Designing a Minibinder for a Clostridium PTS EIIB Domain

The starting design was a 93-residue minibinder that laid its first two helices against a largely helical patch of its target, a PTS EIIB type-3 domain-containing protein from Clostridium. All structures and binding outcomes described here were computed, and none was measured.

Target sequence: MVNILVLCAGGMTSSLFVSKIVSEANKLGYNSTMEILSNKHKEDLDDKAIRFYYGGASLNKVNIKAQEEFYKTVKFVFLAPQVKYAFNDISEALKIYDIPCKVIDSMAFGRMNGKWVIDTLVDCRILAV

Starting binder sequence: SSSSSSEKKEKLIERAEEFLDKLEENYEKLDKRVEKLKEKGEDTEELEKLMMEILQLMIELQIFEYKVEHNGDDDFEKIFEKIMEKVEKVLNQ

Predicted structure:
């Protein structure tokens, strides 16, 4: 299972954007689903399937440590541009687990361009072509 | 043409897409101005605030389109006009 986080300001914005990512991924032949980020997570059933978790940008060292076994399975974290103020704190907390963190391009996010996220994951070698 | 509910929704989505294009063009122009000002060491705070406001309006229009496509009973024309008041204010700056 390839577990990816997409952190936004909250509300319908994150679920709508992640639905666009899932749609684009599945059009390209990936097997992807989406899940709300919570303190309970589904088991990883398929090593090649992708799961996009969406939620608010409240990630910190404390809540990552509280769910350490889950975060060891996370391959990438994206931040919406509206929460870029949290980038330094979140990326530092993720560094302990070698999890890359990137702010989504503002116009990719404004257009809800889910393909931008998929292309980024391919370019970073998280997803195979 | 006499509009059914589906035709009214399609026309609102088309209008929203037109303003998404205009907002994106304005964002890109402001971004180029900010880039040049930063190269000169000049203050960009007000322009960056305007760029973030443009991004938020684009997101509001994307959410509006989703709701138009999936909800049947709201007065979407009134909702659209409220969004457009903000858009026109930003585009006229």
């Amino acid at each position: 299972m390839v577990n990816i986080l997409v952190l936004c300001a909250g509300g319908m914005t994150s679920s709508l954007f992640v639905s666009k990512i899932v749609s684009e991924a599945n059009k390209l032949g990936y097997n992807s689903t989406m899940e709300i980020l919570s303190n309970k997570h589904k088991e990883d059933l398929d090593d090649k399937a992708i799961r996009f978790y969406y939620g608010g940008a409240s990630l910190n060292k404390v809540n990552i440590k509280a769910q350490e076994e889950f975060y060891k399975t996370v391959k990438f974290v994206f931040l919406a541009p509206q929460v870029k103020y949290a980038f330094n704190d979140i990326s530092e907390a993720l560094k302990i687990y070698d999890i890359p963190c990137k702010v989504i391009d503002s116009m990719a996010f404004g257009r809800m361009n889910g393909k931008w996220v998929i292309d980024t994951l391919v370019d970073c070698r998280i997803l195979a072509v | 043409s006499s509009s059914s509910s589906s035709e009214k929704k399609e026309k609102l989505i088309e209008r929203a897409e037109e303003f998404l294009d205009k907002l994106e063009e304005n964002y890109e122009k402001l971004d180029k101005r900010v880039e040049k000002l930063k190269e000169k060491g000049e203050d960009t705070e007000e322009l960056e605030k305007l760029m973030m406001e443009i991004l938020q309006l684009m997101i509001e229009l994307q959410i509006f389109e989703y709701k138009v496509e999936h909800n049947g009973d709201d007065d979407f024309e009134k909702i659209f006009e409220k969004i457009m008041e903000k858009v026109e204010k930003v585009l006229n700056q």

On binder helix 1, Glu17, Asp21 and Glu24 formed salt bridges with target Arg111. Glu24 and Tyr27 lay against target Met107, and Tyr27 hydrogen-bonded to target Ser106. On helix 2, Met52, Leu55, Met58 and Ile59 covered a surface including target Pro81, Gln82, Phe109 and Gly110. Binder Gln62 hydrogen-bonded to the target backbone at Gly110 and Arg111, while Tyr66 and Lys67 reached target Met12. Each trial altered the best design so far, called the baseline.

In trial 1, L20I+I63L decreased predicted affinity. Binder Ile20 met target Arg111 and Leu63 met target Leu16, more closely than their predecessors had. However, the Glu17 salt bridge, the Gln62 bond to the Arg111 backbone and the Tyr66 contact with Met12 disappeared. Even swaps between isomers apparently disturbed their neighbours.

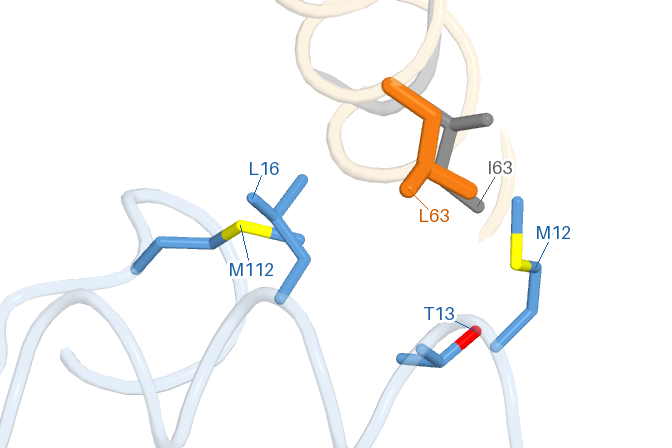
I63L beside target Met12, Thr13, Leu16 and Met112, with the old side chain gray, the new one orange and target residues blue. Only one of the repeated predictions is pictured each time, with dashes for its possible hydrogen bonds; some don't hold up in repeat predictions, and the text doesn't count them.

Trial 2, L55R+Q62R, came out far behind in the prediction. Binder Leu55 had rested on target Pro81 and Ser106, and Gln62 on Arg111 and Met112, but the variant could not be placed reliably. Putting charge into a packed site, or another arginine beside target Arg111, may have been costly.

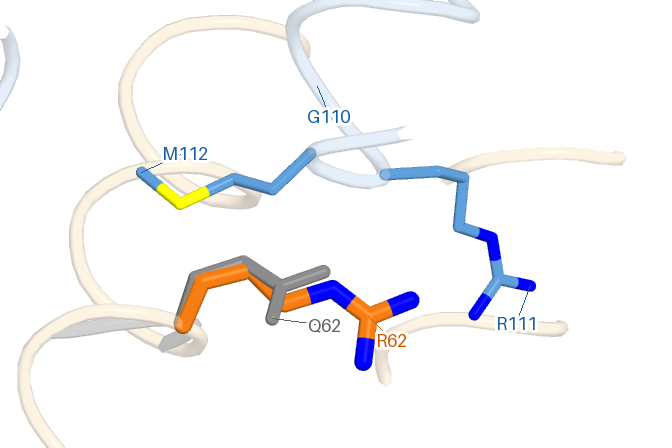
Q62R, laid onto the earlier design's pose, near target Gly110, Arg111 and Met112.

With L20Y+E24D in trial 3, computed binding fell sharply. Binder Leu20 had only grazed target Arg111, whereas Glu24 had paired with it. No dependable binding arrangement emerged, so crowding by the tyrosine and the shorter reach of aspartate remained only possible explanations.

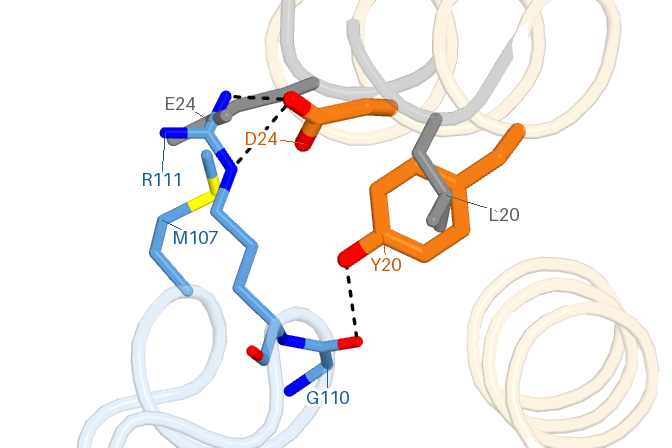
E24D and L20Y near target Met107, Gly110 and Arg111.

Trial 4, Y27L+Q62Y, was expected to reduce affinity greatly. Binder Leu27 still touched target Ser106 and Met107 but offered no ring or hydrogen bond. Tyr62 bonded to target Arg111 while losing the Gly110 backbone bond, and binder Met58 left Met107. New contacts elsewhere, including a salt bridge from binder Glu48 to target Lys84, evidently did not compensate.

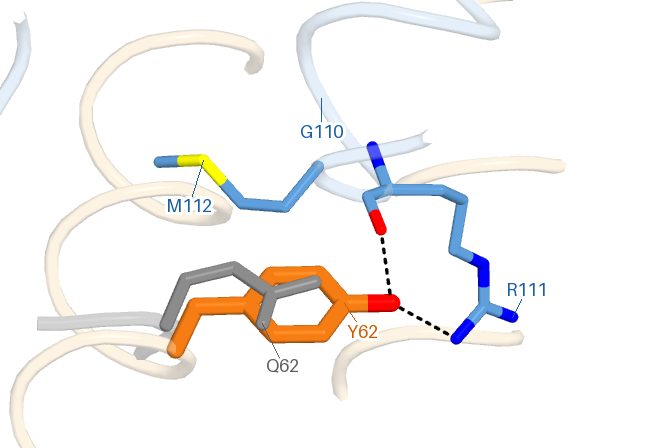
Q62Y with target Gly110, Arg111 and Met112.

Predicted affinity dropped steeply for E24D+L55N in trial 5. The binder's position became uncertain, leaving no new contacts to inspect. The changes shortened an acid that had reached target Arg111 and put a polar amide where leucine had covered target Pro81. Either could have mattered.

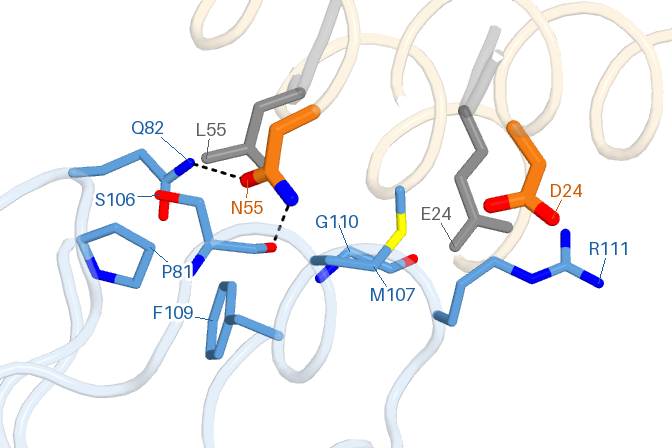
L55N and E24D amid target Pro81, Gln82, Ser106, Met107, Phe109, Gly110 and Arg111.

In trial 6, Q62L+Y66V was far inferior by the score. Binder Leu62 still lay against target Arg111 and Met112, but its side chain could not make glutamine's hydrogen bonds. Val66 kept target Leu16 and lost Met12, suggesting that it was too small to span this hydrophobic pair.

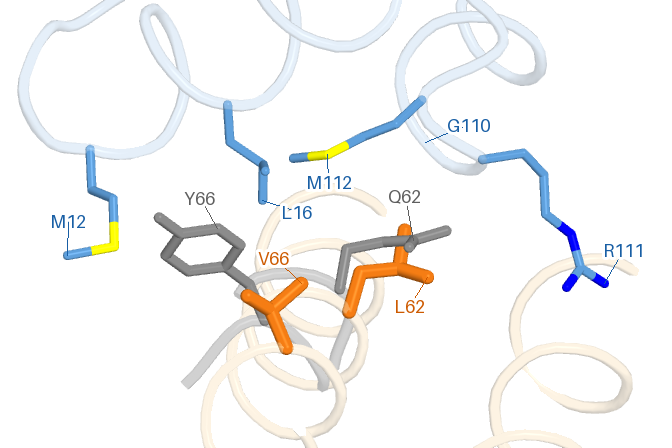
Q62L and Y66V facing target Met12, Leu16, Gly110, Arg111 and Met112.

Trial 7, E24D+Y27F, sent computed binding far down. Binder Asp24 kept the salt bridge to target Arg111, and Phe27 stayed on Ser106 and Met107. The hydrogen bond to Ser106 went with the hydroxyl, and binder Gln62 lost its bond to the Arg111 backbone. These modest differences did not readily explain so large a fall.

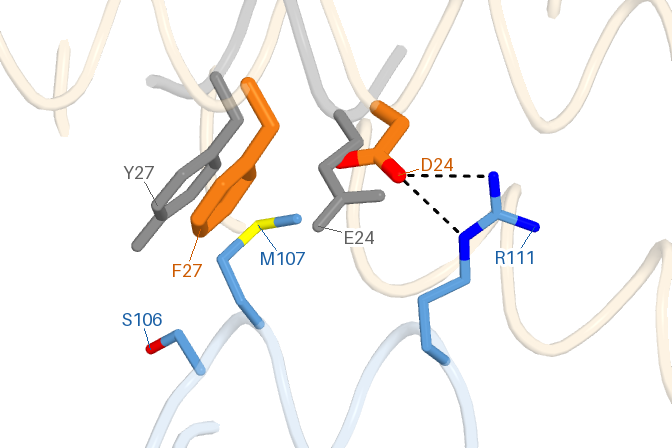
Y27F and E24D beside target Ser106, Met107 and Arg111.

E24Y+M58Q, in trial 8, also finished far behind in the prediction. Binder Glu24 and Met58 had both contacted target Met107 and Arg111, and the variant had no trustworthy placement. Removing a negative charge while making the neighbouring methionine polar plausibly spoiled the fit to that region.

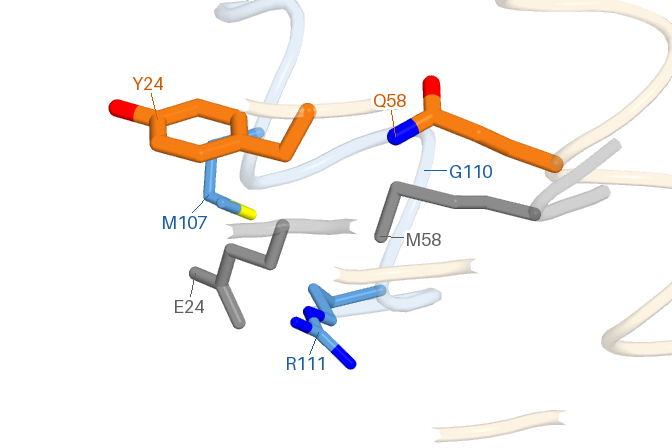
M58Q and E24Y near target Met107, Gly110 and Arg111.

In trial 9, S4L+E28Y increased predicted affinity. Neither serine nor leucine at binder position 4 made lasting contact with the target. Glu28 had made none either, but Tyr28 settled against target Met107. Aromatic rings pair well with methionine, making this the likelier source of the gain, although the changes were not separated. Both entered the baseline.

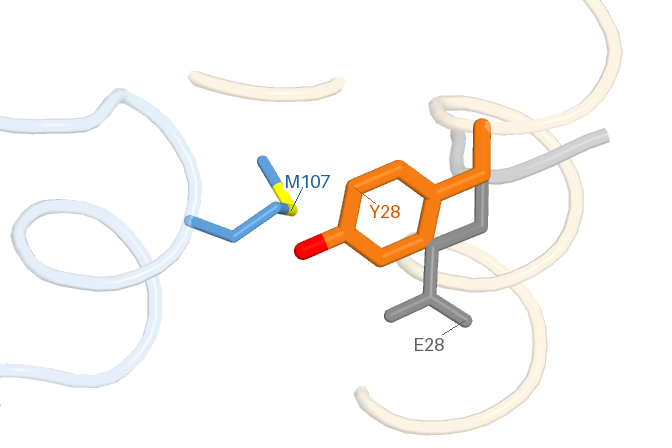
E28Y next to target Met107.

Trial 10, E17N+Q62E, left computed binding about level. Binder Asn17 gave up the salt bridge to target Arg111. Glu62 remained against Arg111 and Met112 without the backbone hydrogen bonds, and binder Lys67 gained contact with target Met12. The lost bonds were apparently dispensable in this combination, perhaps because a new acid sat near the arginine. The baseline stayed.

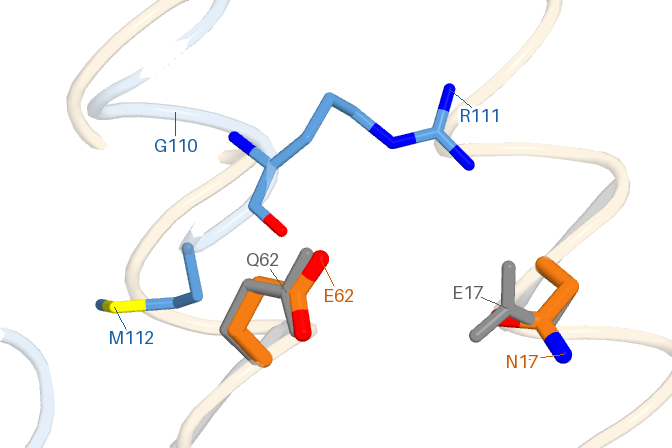
Q62E and E17N around target Gly110, Arg111 and Met112.

Y27W+Q56N came out ahead in the prediction in trial 11. Binder Trp27 lost tyrosine's hydrogen bond but presented a broader ring to target Ser106 and Met107. On helix 2, Gln56 had scarcely reached target Gln82, whereas the shorter Asn56 hydrogen-bonded to it. Binder Ile59 also gained target Met112. Either change could have helped, and both were carried forward.

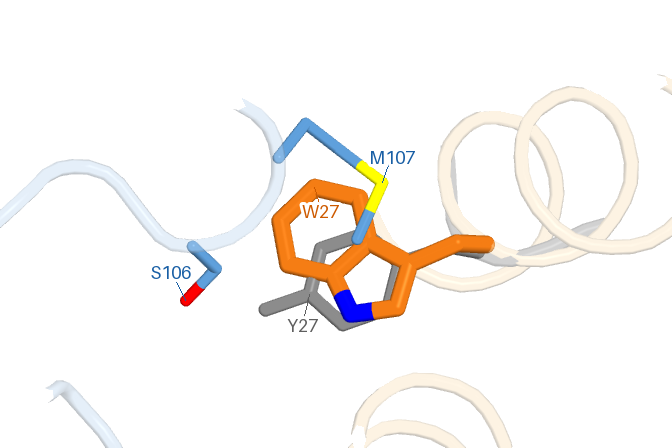
Y27W against target Ser106 and Met107.

In trial 12, R33K+Y66F made little difference to predicted affinity and was not kept. Binder position 33 had no persistent target contact before or after. Phe66 covered target Met12 and Leu16 as tyrosine had, suggesting that the ring mattered more than its hydroxyl.

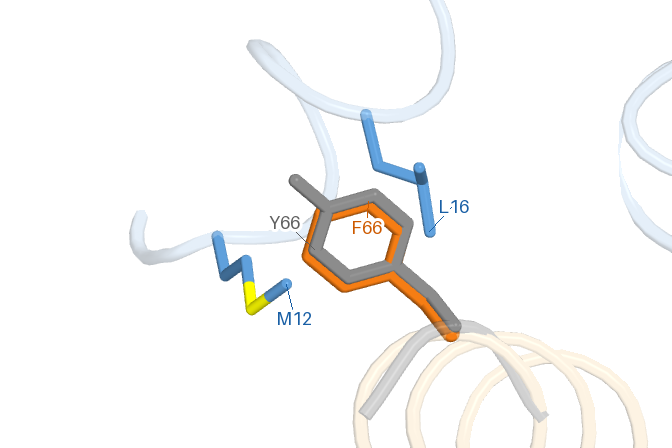
Y66F with target Met12 and Leu16.

Trial 13, Y28W+Q62K, roughly tied with the baseline in the prediction and was set aside. Binder Trp28 preserved the contact with target Met107. Lys62 lay along target Arg111 and Met112 without the backbone bonds, and binder Glu24 no longer packed against Arg111. Since both glutamate and lysine had been tolerated at position 62, a long, flexible polar side chain seemed more relevant than charge.

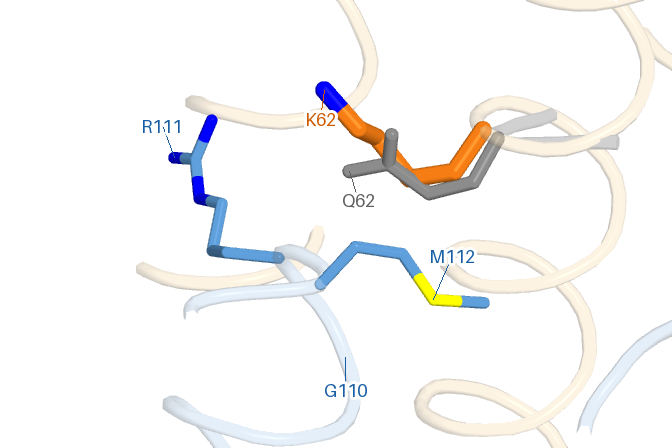
Q62K beside target Gly110, Arg111 and Met112.

L20Y+Y28S, in trial 14, was expected to reduce affinity severely. Binder Tyr20 hydrogen-bonded to the backbone of target Gly110, which leucine had only brushed. However, binder Glu17 and Asp21 lost their salt bridges to target Arg111, Glu24 lost its packing there, and Ser28 no longer reached target Met107. The bulky ring at position 20 may have disrupted the acid cluster.

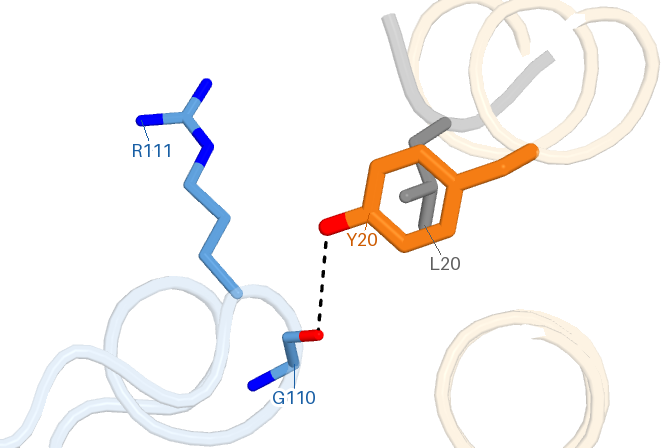
L20Y near target Gly110 and Arg111.

Computed binding went down with N56Q+Y66R in trial 15. Restoring binder Gln56 removed the hydrogen bond to target Gln82, and Arg66 touched target Leu16 but not Met12. Binder Met52 gained target Pro81, while Glu17, Glu24 and Gln62 each lost an interaction with target Arg111. The result fitted a preference for asparagine at 56, a ring at 66, or both.

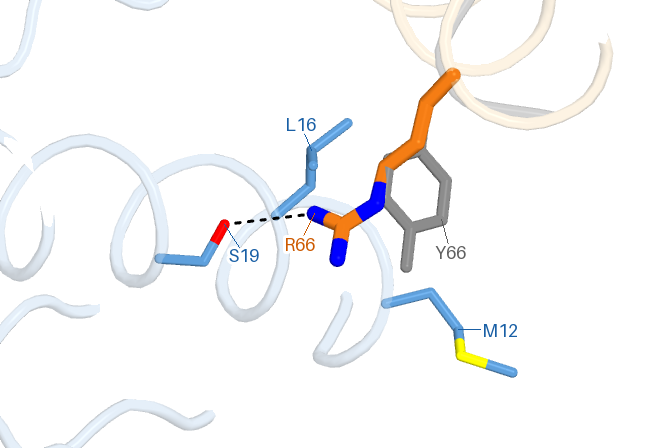
Y66R near target Met12, Leu16 and Ser19.

In trial 16, Y28L+Y66F left predicted affinity essentially unchanged and was not adopted. Binder Phe66 again covered target Met12 and Leu16. Leu28 made only glancing contact with target Met107, so close aromatic packing at this position did not appear essential.

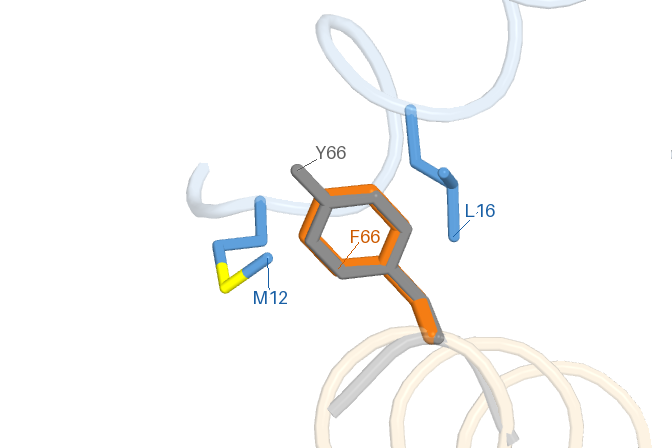
Y66F alongside target Met12 and Leu16.

The best design overall was that of trial 11, carrying S4L+Y27W+E28Y+Q56N. It came out ahead of the start in the prediction, with a confidently modelled interface.

Final binder sequence: SSSLSSEKKEKLIERAEEFLDKLEENWYKLDKRVEKLKEKGEDTEELEKLMMEILNLMIELQIFEYKVEHNGDDDFEKIFEKIMEKVEKVLNQ

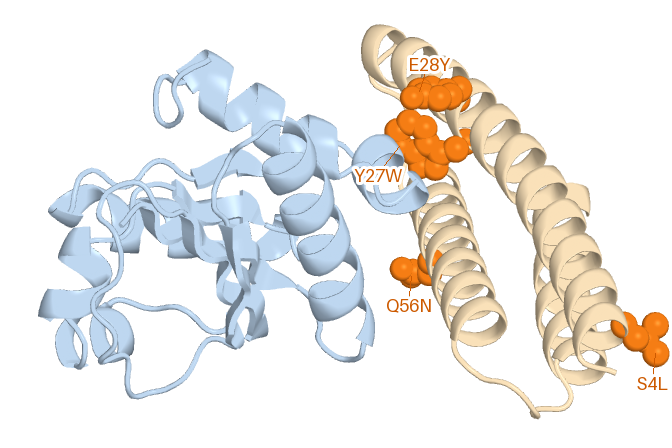
The final complex, with the target pale blue, the binder pale orange and side chains that differ from the start as orange spheres.

Because changes came in pairs, the lessons for single positions remained inferences. On binder helix 1, the predictions favored acids around target Arg111, notably Asp21 and Glu24, while Glu17 was replaceable in one combination. Every variant that altered Glu24 fell far behind. They also favored tryptophan at 27 over target Ser106 and Met107, with tyrosine, tryptophan or leucine at 28.

On helix 2, the predictions favored keeping hydrophobic Leu55, Met58 and Ile59, with asparagine at 56 to meet target Gln82. Position 62 accepted glutamine, glutamate or lysine, and position 66 suited tyrosine or phenylalanine across target Met12 and Leu16. Choices to avoid, on this paired evidence, included tyrosine at 20, leucine or phenylalanine at 27, serine at 28, polar residues at 55 or 58, arginine, tyrosine or leucine at 62, and valine or arginine at 66.